# Editing a helical minibinder against an anti-sigma factor antagonist

A binder at this site has to cover a largely helical surface rich in leucine and valine while accommodating the charged and polar side chains around it. Shielding hydrocarbon from water is generally favorable, whereas burying a charge without a partner is costly. The target is an anti-sigma factor antagonist from Sphingobacteriaceae, and the binder is a 91-residue minibinder.

Target sequence: MILRTHLLNNALIADIQLKEANLANAEQFKSELMSLINKGNKYVIVNFEQVIYVDSSFLGALVSALKLAMNNGGDIAVVGLNNDIRSLFQLVRLDKVFRIYTNTQEALTGA

Starting binder sequence: SIDDLSPEEKVAFLKALVKYLKDAVVFAYDLLDAMKIQLKNLKKAYKENGGDPDLGKAIKATKQAIKNFKKDIEEIKAKAEETKAALKEAQ

Folding the sequences together gives this model.
Amino acid sequence: MILRTHLLNNALIADIQLKEANLANAEQFKSELMSLINKGNKYVIVNFEQVIYVDSSFLGALVSALKLAMNNGGDIAVVGLNNDIRSLFQLVRLDKVFRIYTNTQEALTGA
Amino acid sequence: SIDDLSPEEKVAFLKALVKYLKDAVVFAYDLLDAMKIQLKNLKKAYKENGGDPDLGKAIKATKQAIKNFKKDIEEIKAKAEETKAALKEAQ
């Protein structure tokens, strides 16, 4: 519902279908993303290109999913952050834990 | 700059930032746990693959990343305390 998914080069791309990613949708986002990981998608690229606002509840949901992915031997990469959201990641040092790329293609090369 | 805000806007901004940073500390500890699990998995793979040198490098890098992230958590906590003090001053 919140995530539209497709495969590209053995990575699952999860496009967030929200402009505002906040407390109202954080639990549904977490549930959908963790379900994808539990189905065996070890490497997921979460695409924020439609997202213009996030709050701490949504970022906490994303972190919970990363913990699950790492527990299953995988990872989550993040693409498509606008400058404001990138600054929020940096403020709380998520940029040091998440692999962040400009777009899906860069995430696929591991740059 | 925060100095451009009205007193009421400054208080609201600092309250939101305090909440954001406090939540960030919580999920940073969750991330630290994930990194420790990743390290455990790498050590298991290392033993199962006869001490593969690439896995050994990954273990060393992950240990260093855990050490660095513990320092980052302390920086986030310090920022949260600074922000709480600024909020008290603005009220």

All structures and binding effects described here are computed, not measured.

In the starting model, binder helix 1 runs from target S56 and L88, past V63, to K67 and N71. Helix 2 lies against target V92, R93, K96 and V97. Each round edits the best binder so far, called the reference, and is compared with it.

## Round 1: A34Q

A34Q is predicted to be strongly deleterious. In the reference, this helix 1 alanine rests against target K67. The variant yields no reliable bound structure, so its contacts are unknown, but the longer, polar glutamine may not fit where the two proteins approach closely.

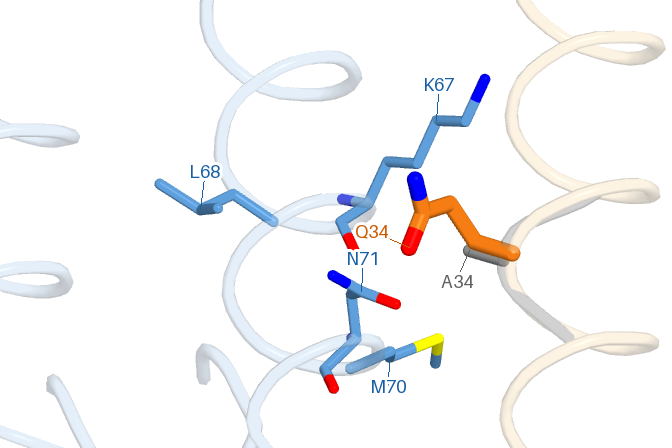
A34Q laid onto the reference pose near target K67, L68, M70 and N71, with the old side chain in gray, the new one in orange and target residues in blue. Throughout, dashed lines are the polar contacts of just the one model drawn; the description keeps to bonds found in a majority of the models.

## Round 2: F27A + A34L

Predicted binding is much weaker with F27A + A34L. Binder F27, on helix 1, covers target L59, G60, V63, V92 and L94, and the variant cannot be placed with confidence. Alanine would leave that patch uncovered, while leucine might crowd target K67. Either edit or both could be responsible.

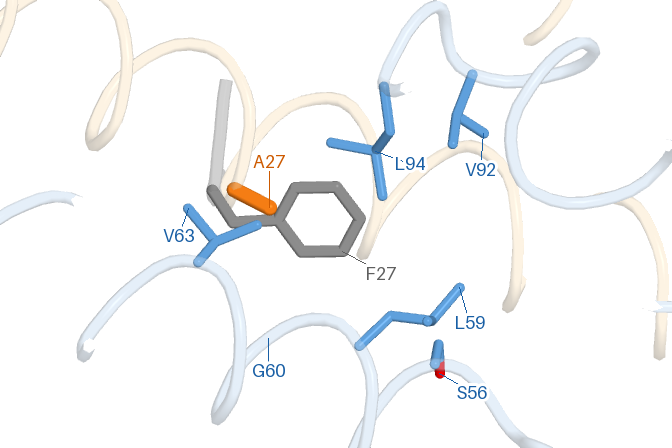
F27A laid onto the reference pose, with target S56, L59, G60, V63, V92 and L94.

## Round 3: Y20F + E75W

Y20F + E75W is predicted to stabilize the complex, and both edits enter the reference. On helix 1, F20 keeps the tyrosine's contacts with target S56, L59, L88, L91 and V92 but gives up its hydrogen bond to the L88 backbone. On helix 2, W75 trades a salt bridge with target R93 for packing against L91 and R93. Nonpolar rings may suit this leucine-rich region better than polar groups do, although neither edit is tested alone.

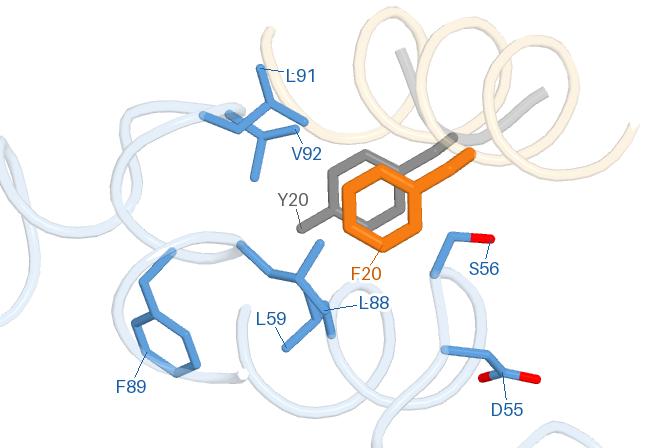
Y20F among target D55, S56, L59, L88, F89, L91 and V92.

## Round 4: D72W + I76W

D72W + I76W is predicted to destabilize the complex severely. On helix 2 of the reference, D72 forms a salt bridge with target R93 and I76 touches target V92. No dependable binding mode emerges for the variant. The lost charge pairing and the bulk of two indole rings a helical turn apart are both plausible causes.

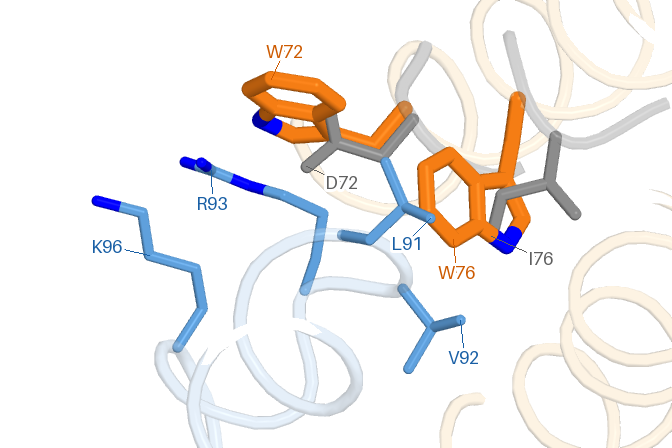
D72W + I76W beside target L91, V92, R93 and K96.

## Round 5: F20Y + F27V

With F20Y + F27V, predicted binding falls sharply. Both reference phenylalanines contact target S56, L59 and V92, with F20 extending to L88 and L91, and F27 to G60, V63 and L94. The variant restores a hydroxyl to one ring and removes the other ring, perhaps disrupting a continuous nonpolar face. Its placement is too uncertain to confirm this.

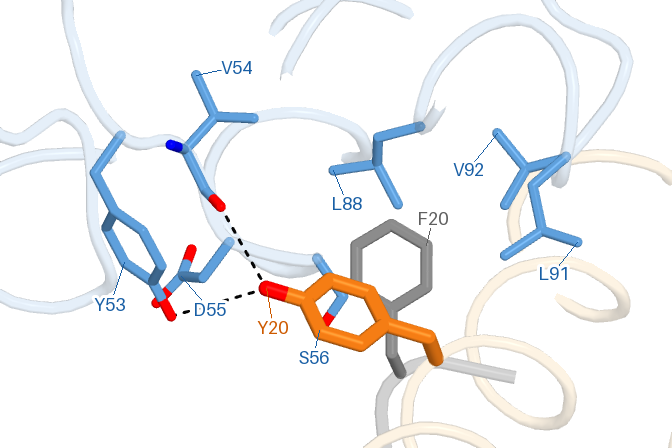
F20Y near target Y53, V54, D55, S56, L88, L91 and V92.

## Round 6: I76V

I76V is predicted to be neutral, so the reference keeps isoleucine. Both side chains reach from helix 2 to target V92, which suggests that isoleucine's extra carbon contributes little.

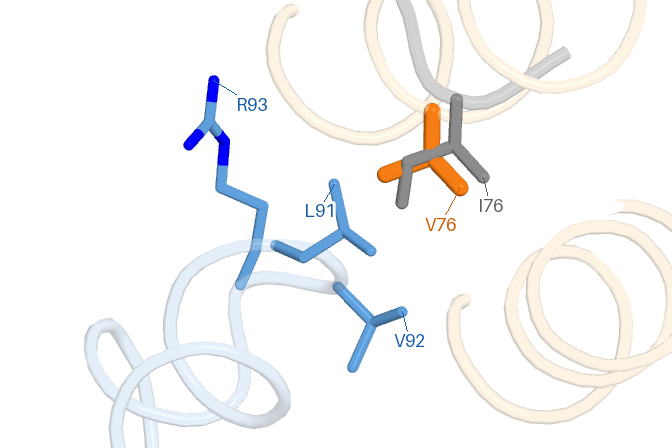
I76V beside target L91, V92 and R93.

## Round 7: Q38R

Q38R is predicted to be strongly beneficial and is carried forward. The glutamine on helix 1 lies against target M70. Arginine keeps that contact, adds a salt bridge with target D75 and donates a hydrogen bond to the backbone of target V97. The gain probably comes from an aliphatic stem that can rest on methionine while the charged tip reaches polar partners.

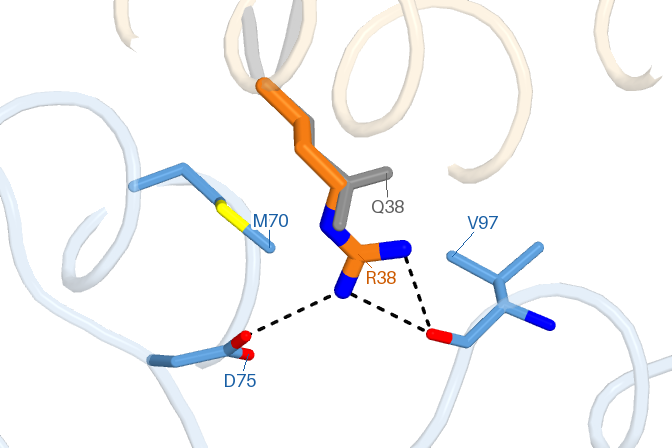
Q38R with target M70, D75 and V97.

## Round 8: M35S

M35S makes predicted binding far weaker. This helix 1 methionine leans on target V97, which serine only grazes, and binder A34 also loses contact with target L66. The long nonpolar side chain may help seat this stretch of helix, beyond its direct contribution.

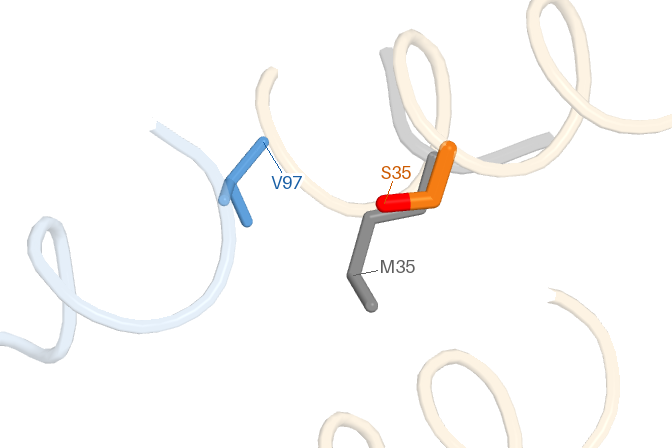
M35S next to target V97.

## Round 9: R38L

R38L is predicted to destabilize the complex greatly. Leucine cannot form arginine's salt bridge with target D75 or its hydrogen bond to V97, and it scarcely reaches M70. Elsewhere, binder A34 gains contact with target K67 while binder F69 loses target K96. The missing polar interactions are the likeliest explanation.

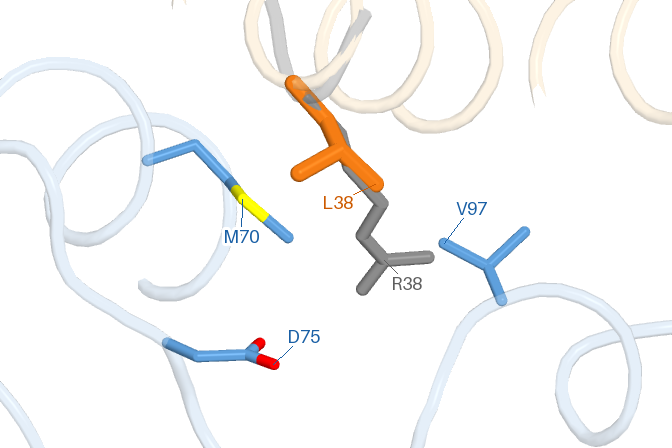
R38L with target M70, D75 and V97.

## Round 10: I76M

Predicted binding is weaker with I76M. Methionine still touches target V92, but binder F69 no longer meets target K96. Since valine is tolerated here, the position may prefer a compact, branched side chain to a long, flexible one.

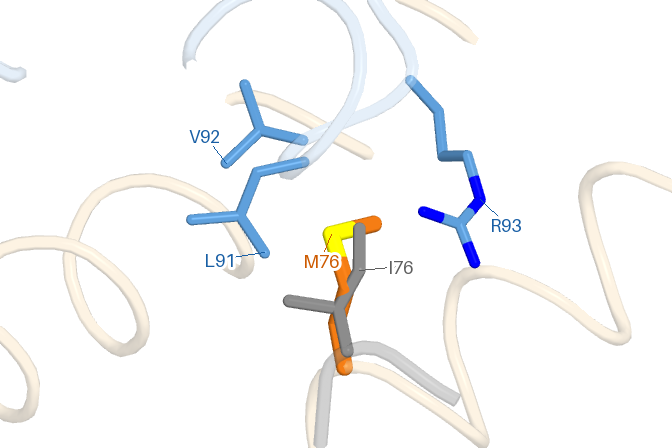
I76M beside target L91, V92 and R93.

## Round 11: F27R

F27R is predicted to be highly deleterious. Arginine keeps contact with target L59 and G60 and makes a hydrogen bond to the S56 backbone, but it abandons V63, V92 and L94. Binder F20 also loses contact with target D55. The new bond probably cannot repay the cost of replacing a ring with a charge on a hydrophobic patch.

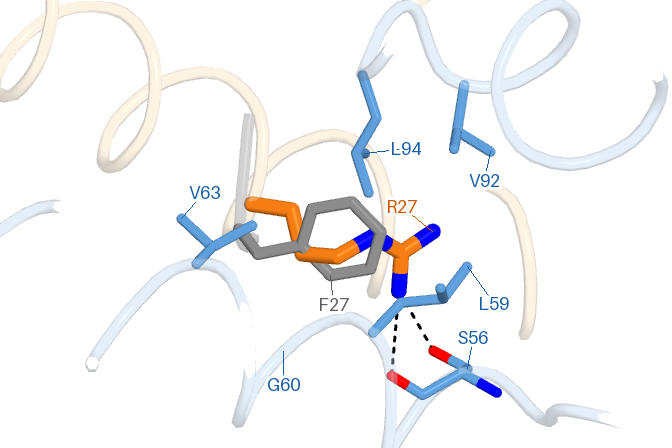
F27R among target S56, L59, G60, V63, V92 and L94.

## Round 12: L31A

Predicted binding is stronger with L31A, which joins the reference. Leucine on helix 1 touches target V63, L94 and V97, whereas alanine touches only V97. Packing against target K67 shifts from binder D30 to A34, and binder F69 loses target K96. These contacts do not explain the gain, though a smaller residue might let the helix settle with less strain.

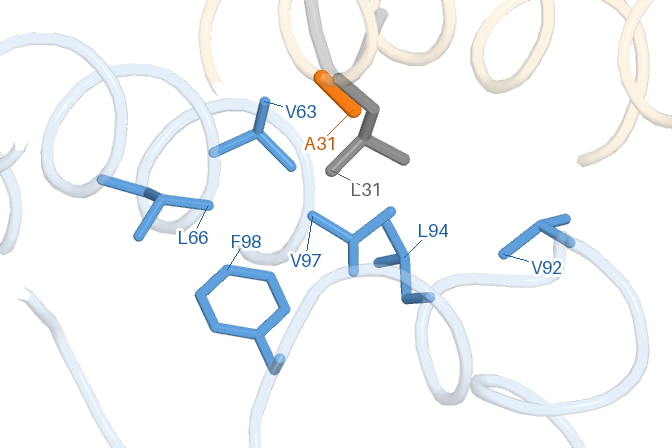
L31A near target V63, L66, V92, L94, V97 and F98.

## Round 13: A34I + I37L

A34I + I37L is predicted to destabilize the complex. On helix 1, I34 adds target V97 to alanine's contacts with L66 and K67, and L37 meets target M70 and N71 as isoleucine does. Binder D30 regains packing with target K67 and binder D72 forms a salt bridge with target K96, but binder N41 loses its hydrogen bond to the target M70 backbone. Bulk at position 34 may displace the helix, consistent with the earlier edits there, though I37L could also contribute.

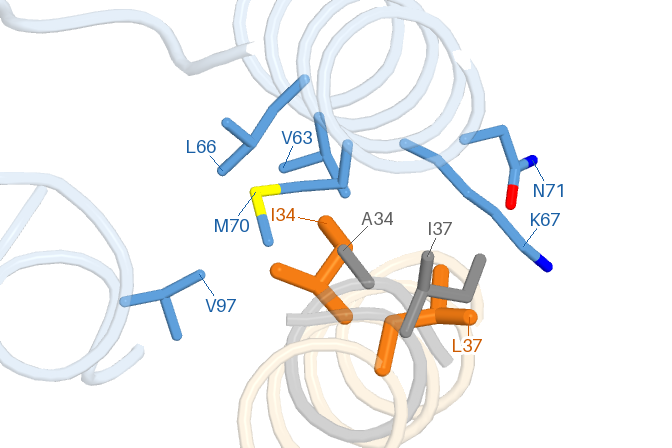
A34I + I37L with target V63, L66, K67, M70, N71 and V97.

## Round 14: I37Q + I76Y

The pair I37Q + I76Y is predicted to be deleterious. Binder Q37 still touches target M70 and N71, binder Y76 still touches target V92, and binder D30 gains packing against target K67. The contacts offer no clear cause. Added polarity at position 37 or added bulk at 76 could be responsible.

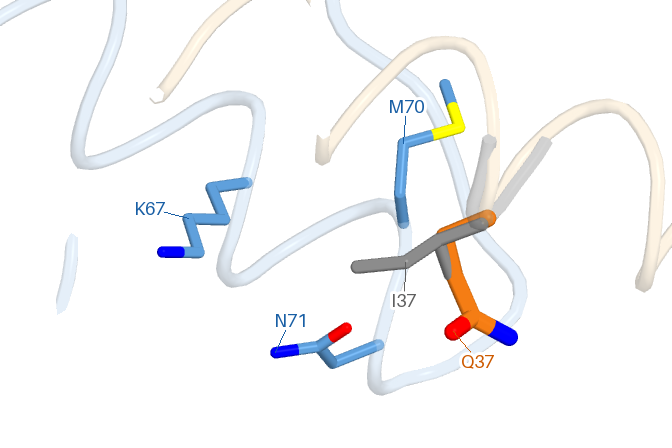
I37Q beside target K67, M70 and N71.

## Round 15: R38I

R38I weakens predicted binding. Isoleucine maintains contact with target M70, and binder F69 picks up target K96, but the polar links to target D75 and V97 disappear. As with glutamine and leucine, lying near M70 seems a poor substitute for arginine's reach and charge.

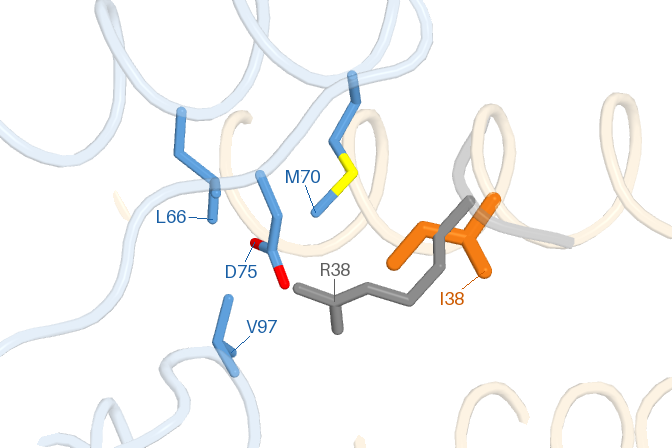
R38I with target L66, M70, D75 and V97.

## Round 16: F27V

On its own, F27V is predicted to destabilize the complex. Valine retains target L59, G60, V63 and L94 but loses S56 and V92, and packing against target K67 passes from binder A34 to I37. Being nonpolar is apparently not enough without the ring's breadth. The predicted loss is milder than with F20Y + F27V, but the references differ, so the gap cannot be assigned to F20Y.

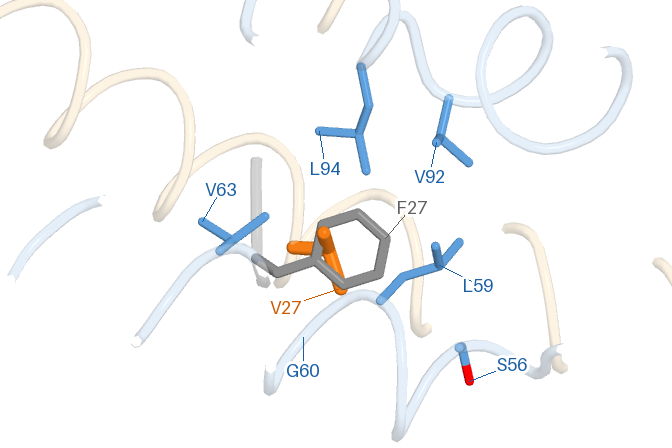
F27V among target S56, L59, G60, V63, V92 and L94.

## Y20F + L31A + Q38R + E75W

The best design in the series carries Y20F + L31A + Q38R + E75W. Its predicted binding is much stronger than that of the starting binder, and its interface is modelled with confidence.

Final binder sequence: SIDDLSPEEKVAFLKALVKFLKDAVVFAYDALDAMKIRLKNLKKAYKENGGDPDLGKAIKATKQAIKNFKKDIEWIKAKAEETKAALKEAQ

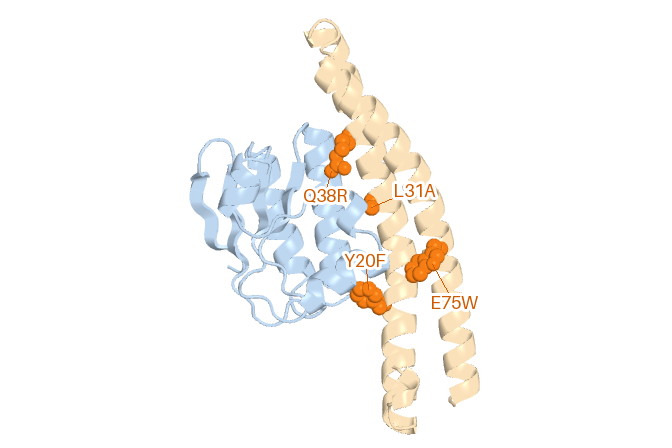
The whole final complex, with the target in pale blue, the binder in pale orange and the side chains from Y20F + L31A + Q38R + E75W as orange spheres.

## What the predictions favor against this target

The predictions favor aromatic cover for the target's hydrophobic surface. Binder F27 spans target L59, G60, V63, V92 and L94, while binder F20 and W75, supported only as a pair, both meet target L91.

Charges are favored where they have partners. The clearest case is binder R38, which reaches target D75 and the V97 backbone. The model also pairs binder D30 and D33 with target K67, and binder D72 with target R93, although no edit isolates their value.

Elsewhere on the binder, the preferred size depends on position: alanine at 31 and 34, methionine over serine at 35, and isoleucine or valine at 76. Isoleucine stays at 37, where alternatives appear only in paired edits. The predictions argue against shrinking or charging position 27, enlarging 34 or 76, and replacing R38 with a purely nonpolar side chain.